User: The target is reactive intermediate/imine deaminase, from bacteria.

Target sequence: MLEPIATADAPGAVGPYSQAVRAGDFVYVSGQLPLDPASGELLTGALASQTRRALWNVEAVLQAAGGTLNDVVKTTVYMSDLAHFAEMNGAYRECFGEHKPARAAVEVARLPKDAGVEIDAVAYLPHGN

Starting minibinder: SAAFRAMSKEEKVAVLIALARRILASPRLPEDYRPLMEQMLRSLEEHQRKGPKGKGPPYNSYHRVLRRVYDSIQ

Predicted starting complex, target first:
């Protein structure tokens, strides 16, 4: 059974998508931009700050499904400029700690709102419904 | 945690503002955290000014983030 996930603790969906969808034991989290979840304001400036904001938005969506970043099995990191990879990687490491999801990291021509980073995730939550 | 979740909306906002201000005042706060903390504080202060009638900030998400940053700079 497919179950949409929604929470006020992460940026609201502003189009024809859910913040996440649960399919069995897996939760598929939509790509998170570095937006403030209350105001929707894009965080600009240092890529490390943007990465933290995006990952903490992923975390907020997972919390609504009963999970945490420790339940993430796969991430895709979309960057507007891979010259900032080390900054992204440092903040990413801080957020995940010793947990190491499978990952792809790619450069894209442009992200929504001209963000520097967007991150989606898949989580494994075998205790959730 | 449980204590925070049991607070009223007004108490939650006050606790979050106080925590954000303490973080921003710390000389140990790394500069690349500052824009995020400032953005969160702005959102909290705007909510407090407008009162409880509007959609509240993401109290649990903000609390988790602010506690994490605060603990990391002790």
């Amino acid at each position: 059974m497919l179950e949409p996930i929604a929470t006020a603790d992460a940026p609201g969906a502003v189009g024809p998508y859910s913040q996440a969808v649960r399919a069995g034991d897996f939760v598929y989290v939509s790509g998170q931009l570095p937006l403030d979840p209350a105001s929707g304001e894009l965080l600009t400036g240092a890529l490390a700050s943007q990465t933290r904001r995006a990952l903490w938005n992923v975390e907020a969506v997972l919390q609504a499904a009963g999970g945490t970043l420790n339940d993430v099995v796969k991430t895709t990191v979309y960057m507007s400029d891979l010259a900032h990879f080390a900054e992204m990687n440092g903040a990413y490491r801080e957020c995940f700690g010793e947990h190491k999801p499978a990952r792809a990291a790619v450069e894209v021509a442009r992200l929504p709102k001209d963000a520097g980073v967007e991150i989606d995730a898949v989580a494994y939550l075998p205790h959730g419904n | 945690s449980a204590a925070f979740r049991a607070m009223s909306k007004e108490e939650k906002v006050a606790v979050l503002i106080a925590l954000a201000r303490r973080i921003l005042a710390s000389p140990r706060l790394p500069e690349d955290y500052r824009p995020l903390m400032e953005q969160m504080l702005r959102s909290l202060e705007e909510h407090q000014r407008k009162g409880p009638k509007g959609k509240g900030p993401p109290y649990n998400s903000y609390h988790r983030v602010l506690r994490r940053v605060y603990d990391s700079i002790q």

Model: All the structures and effects discussed here come from computation, and none from experiment.

User: Is binding impaired by the binder mutation G56P?

Model: No, it is predicted to be preserved. Neither glycine nor proline at this loop position keeps a steady contact with the target. Binder R64 stops resting against target Q63, at no evident cost. The starting design remains the incumbent, the best so far.

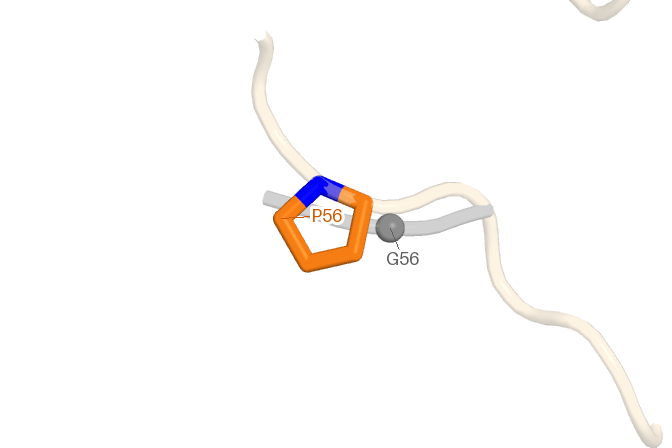
G56P, with the old residue gray and the new one orange; target residues, otherwise blue, are too distant to appear. Throughout, dashed lines are the polar contacts of just the one model drawn; the text counts only contacts that most of the models share.

User: Does the D32E variant enhance binding to the target?

Model: No, it greatly reduces predicted binding. In helix 3, binder D32 forms a salt bridge with target R52, while its backbone hydrogen-bonds to target S49. The variant cannot be placed reliably. Since glutamate keeps the charge, its extra length may be the problem.

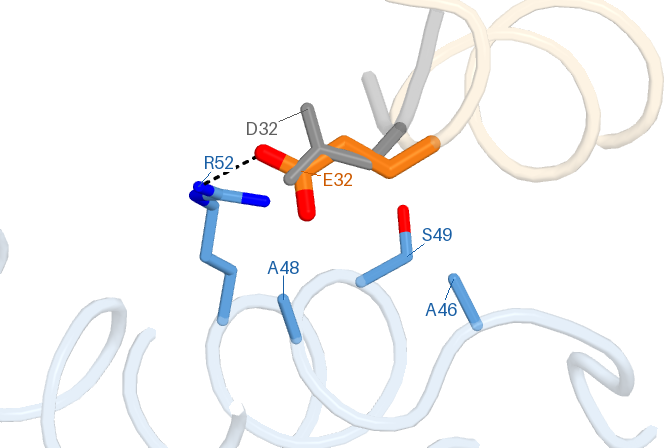
D32E beside target A46, A48, S49 and R52.

User: Is complex formation favoured or disfavoured by R64V?

Model: Disfavoured, by prediction. Binder R64, in helix 4, pairs with target E59 and lies against Q63. Valine is short and uncharged, so the missing salt bridge is a likely cause, though the variant's binding geometry is uncertain.

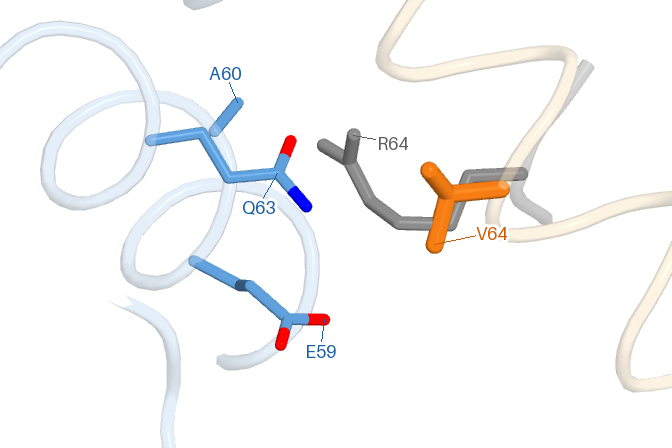
R64V with target E59, A60 and Q63.

User: Does S43H favour binding or disfavour it?

Model: It is predicted to disfavour it strongly. Binder S43, in helix 3, hydrogen-bonds to target D36. No dependable arrangement emerges with histidine, whose ring may be too bulky where a small hydroxyl meets the target loop.

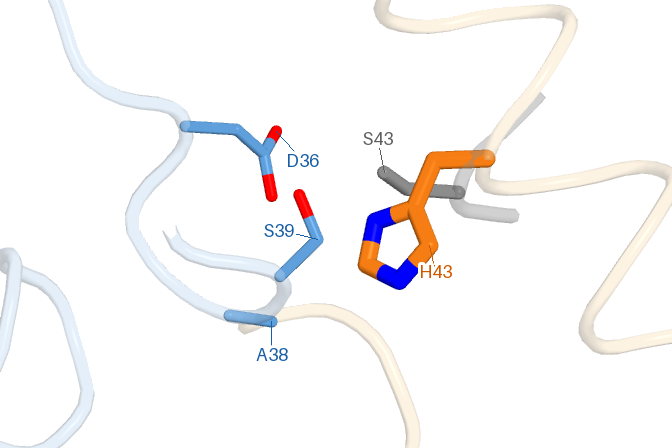
S43H near target D36, A38 and S39.

User: Is binding impaired by R64Y?

Model: Yes, modelled binding is impaired, and the variant's placement is unclear. Tyrosine offers more packing surface than valine but cannot replace the salt bridge to target E59 either. Together, these variants suggest that arginine's charge matters here.

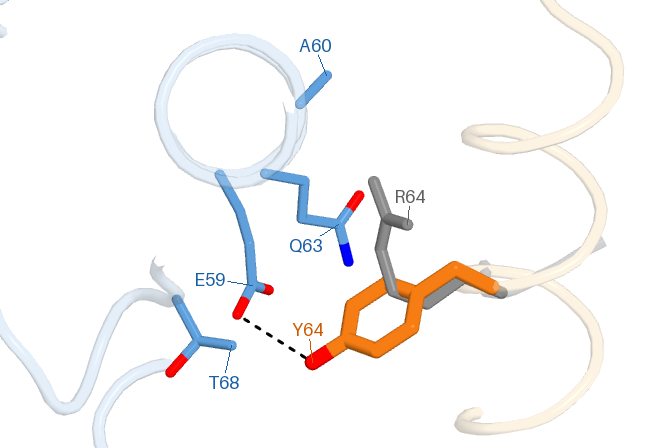
R64Y alongside target E59, A60, Q63 and T68.

User: Does the Q39W variant enhance binding?

Model: No, computed binding falls sharply. Binder Q39, in helix 3, sits against target D36 and L43 and hydrogen-bonds to the backbone of E41. Tryptophan yields no trustworthy complex; its large, rigid ring probably cannot fit as the slender amide does.

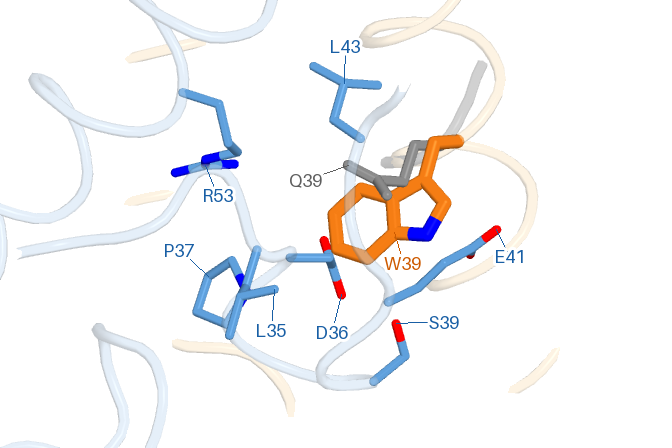
Q39W laid onto the incumbent's pose, with target L35, D36, P37, S39, E41, L43 and R53.

User: Is complex formation favoured or disfavoured by P57G?

Model: Strongly favoured, in the prediction. Proline in this binder loop only grazes target A38, and glycine only brushes A8 and D9. The gains lie nearby, where the backbones of binder N60 and S61 now hydrogen-bond to target D9. A more flexible loop may let the start of helix 4 settle against that aspartate. This variant becomes the incumbent, so P57G carries forward.

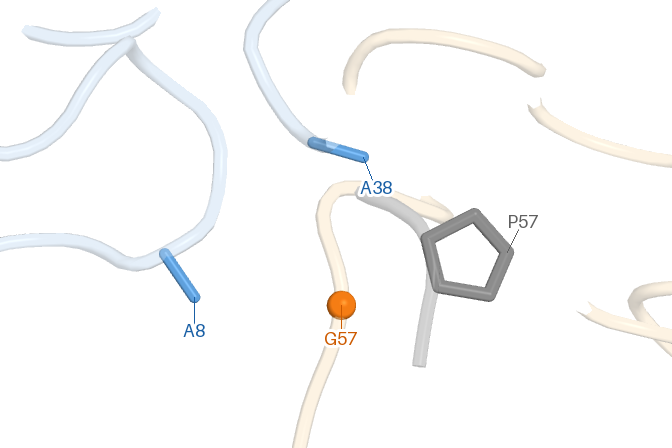
P57G with target A8 and A38.

User: Does S61K favour binding or disfavour it?

Model: It is expected to disfavour it heavily. Binder S61, in helix 4, nestles against target D9, hydrogen-bonding through its own backbone and also to the backbone of D9. The lysine variant has no reliable placement. Although its charge complements aspartate, lysine is plausibly too long for such close quarters.

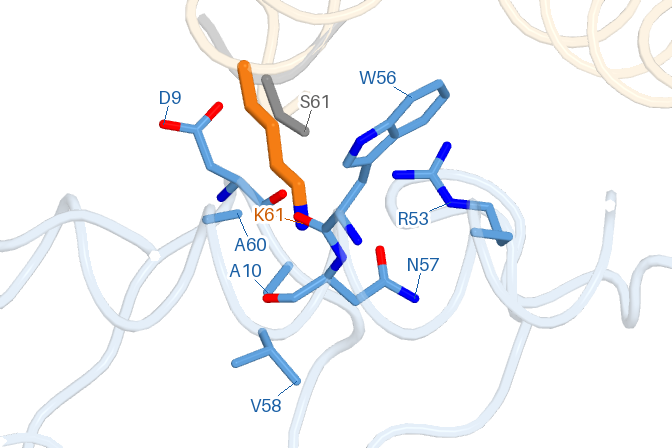
S61K overlaid on the incumbent's pose, among target residues including D9, A10, R53 and W56.

User: Is binding impaired by N60Y?

Model: No, predicted binding is preserved. This helix 4 position hydrogen-bonds to target D9 through its backbone, which tyrosine also does. The ring adds packing against D9 without a clear benefit, so the incumbent keeps N60.

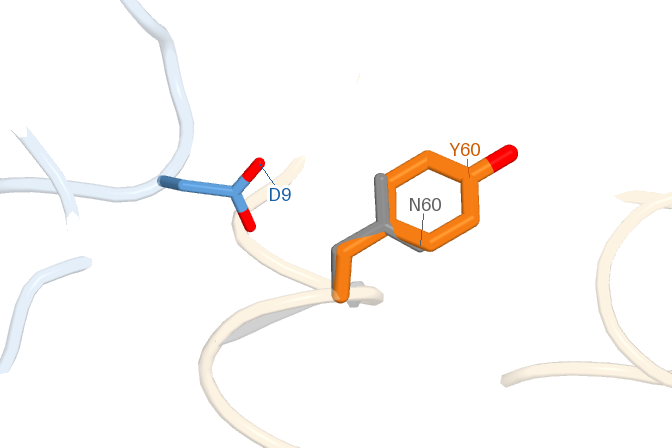
N60Y next to target D9.

User: Does the M40I variant enhance binding?

Model: No, modelled binding is essentially unaltered. Methionine and isoleucine at this helix 3 position both just skim target D36 and R53, suggesting a peripheral role. Binder R64 loses its packing against target E59, with little apparent effect. M40 stays.

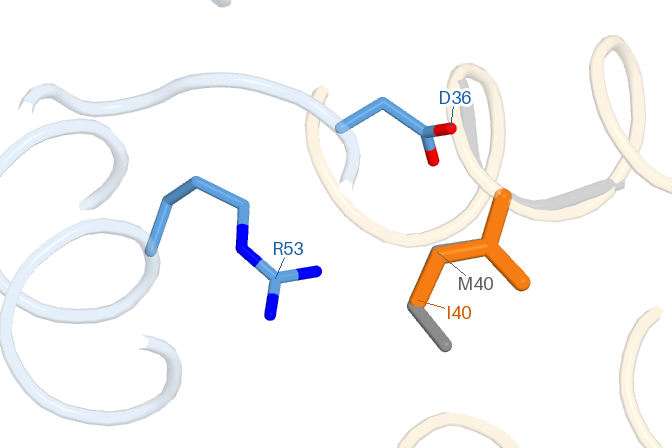
M40I near target D36 and R53.

User: Is complex formation favoured or disfavoured by S43N?

Model: Disfavoured, as computed. Asparagine retains serine's hydrogen bond to target D36 and adds one to S39. However, binder L36 loses contact with target R53, and binder Q39 loses its hold on target L43 and the E41 backbone. As with histidine, extra bulk seems unwelcome, here perhaps displacing neighbouring contacts.

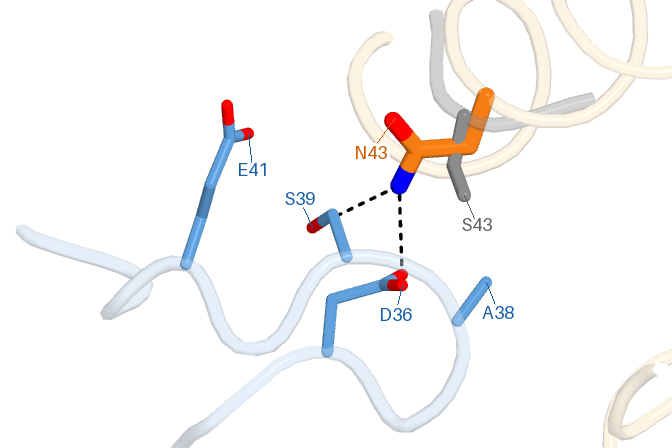
S43N with target D36, A38, S39 and E41.

User: Does Y62I favour binding or disfavour it?

Model: It greatly disfavours predicted binding. Binder Y62, in helix 4, hydrogen-bonds to target D36 and rests against D36 and P37. Isoleucine has neither the hydroxyl nor the flat ring, and either loss could matter. The variant's own contacts cannot be established.

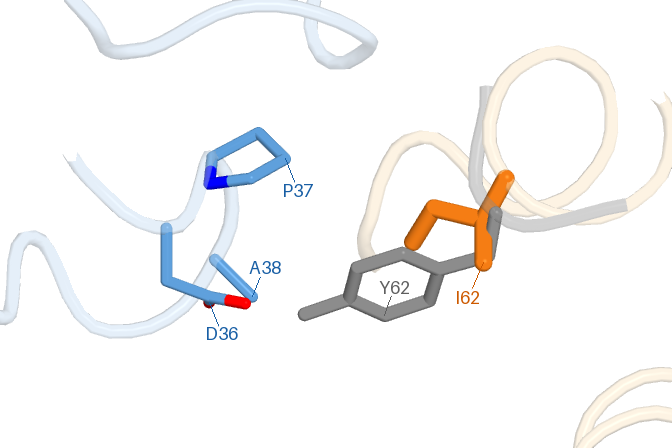
Y62I superimposed on the incumbent's pose, with target D36, P37 and A38.

User: Is binding impaired by L36W?

Model: Yes, severely, according to the prediction. Binder L36, in helix 3, fits against target L43, R53 and W56. Tryptophan gives no convincing bound arrangement, possibly because it overfills the space between them.

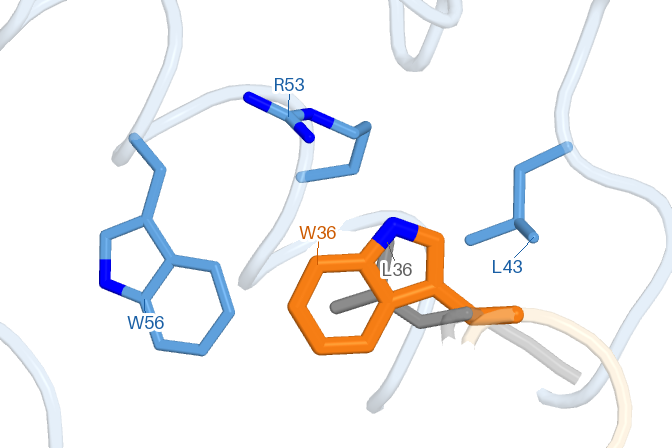
L36W among target L43, R53 and W56.

User: Does the P58M variant enhance binding?

Model: No, expected binding is much reduced. In the binder loop, P58 touches target D9, P37 and A38. Methionine keeps only the A38 packing, though its backbone hydrogen-bonds to D9. Binder N60 also loses its bond to target D9, and binder Y62 its packing against target D36. Proline's ring may both supply contact surface and position the adjoining helix.

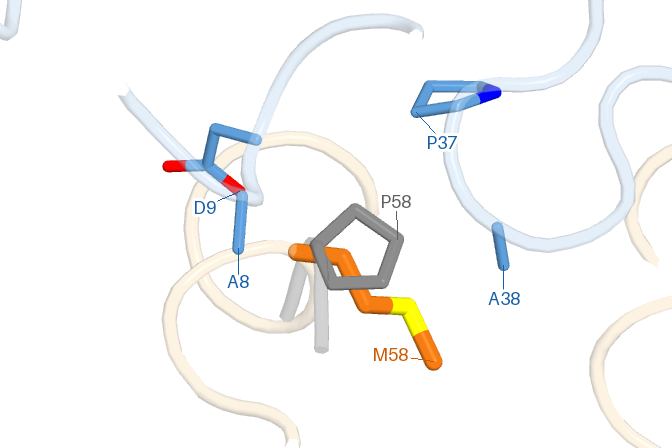
P58M beside target A8, D9, P37 and A38.

User: Is complex formation favoured or disfavoured by L36D?

Model: Strongly favoured, as modelled. Aspartate still touches target L43 and forms a salt bridge with R53, which leucine merely leaned against. It gives up contact with target W56, but binder Y33 and M37 now pack there. The gain comes despite binder Q39 losing target E41 and L43, and binder Y62 losing its packing against target D36. Given the tryptophan result, a compact side chain complementing R53 seems to suit this site. The variant becomes the incumbent, carrying P57G and L36D.

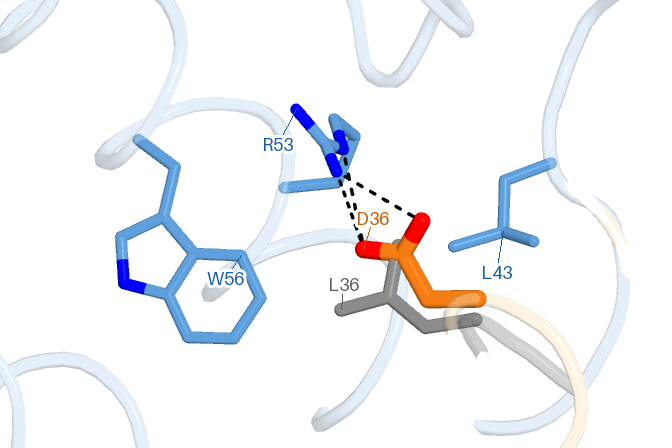
L36D among target L43, R53 and W56.

User: Does N60K favour binding or disfavour it?

Model: Neither, the prediction suggests. Like tyrosine, lysine keeps the backbone hydrogen bond to target D9 and adds packing there. No salt bridge appears, which fits the idea that this position works mainly through its backbone. The incumbent is unchanged.

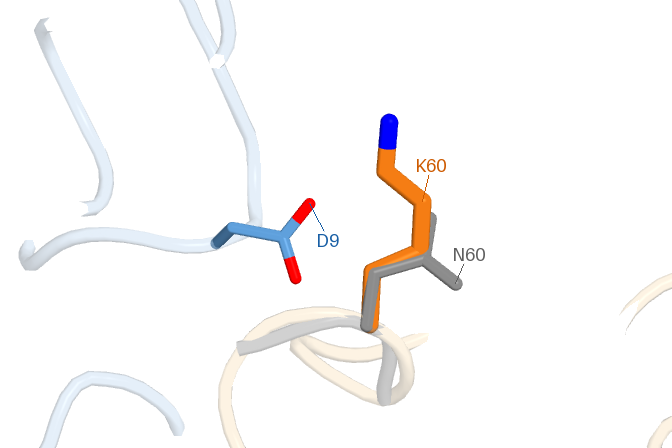
N60K next to target D9.

User: Which design is best overall?

Model: The one combining L36D and P57G. It is predicted to bind far better than the start, and its modelled interface is confident.

Final sequence: SAAFRAMSKEEKVAVLIALARRILASPRLPEDYRPDMEQMLRSLEEHQRKGPKGKGGPYNSYHRVLRRVYDSIQ

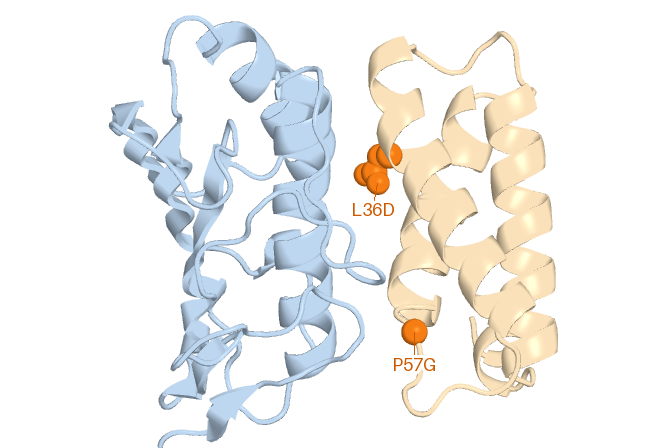
The whole final complex, with the target pale blue, the binder pale orange and the mutations L36D and P57G as orange spheres.

User: What does this target want from a binder?

Model: The predictions favour matching charges around a patch of packing. Binder D32 and D36 offer short acidic side chains to target R52 and R53, while binder R64 and R68 pair with target E59. Binder Y33, M37, V65 and V69 supply aromatic or aliphatic surface for target W56, and Y33 also hydrogen-bonds to target R52 and E94.

Along the target's loops, they favour binder S43 and Y62 as hydrogen-bond partners for target D36, and a flexible G57 beside a rigid P58 in the binder loop. The backbones of binder N60 and the small S61 meet target D9. Binder positions 40, 56 and 60 tolerate the mutations tried, without gain.

The changes to avoid in the binder are lengthening D32, removing the charge at 64, giving up the rings of P58 or Y62, and adding bulk at 36, 39, 43 or 61.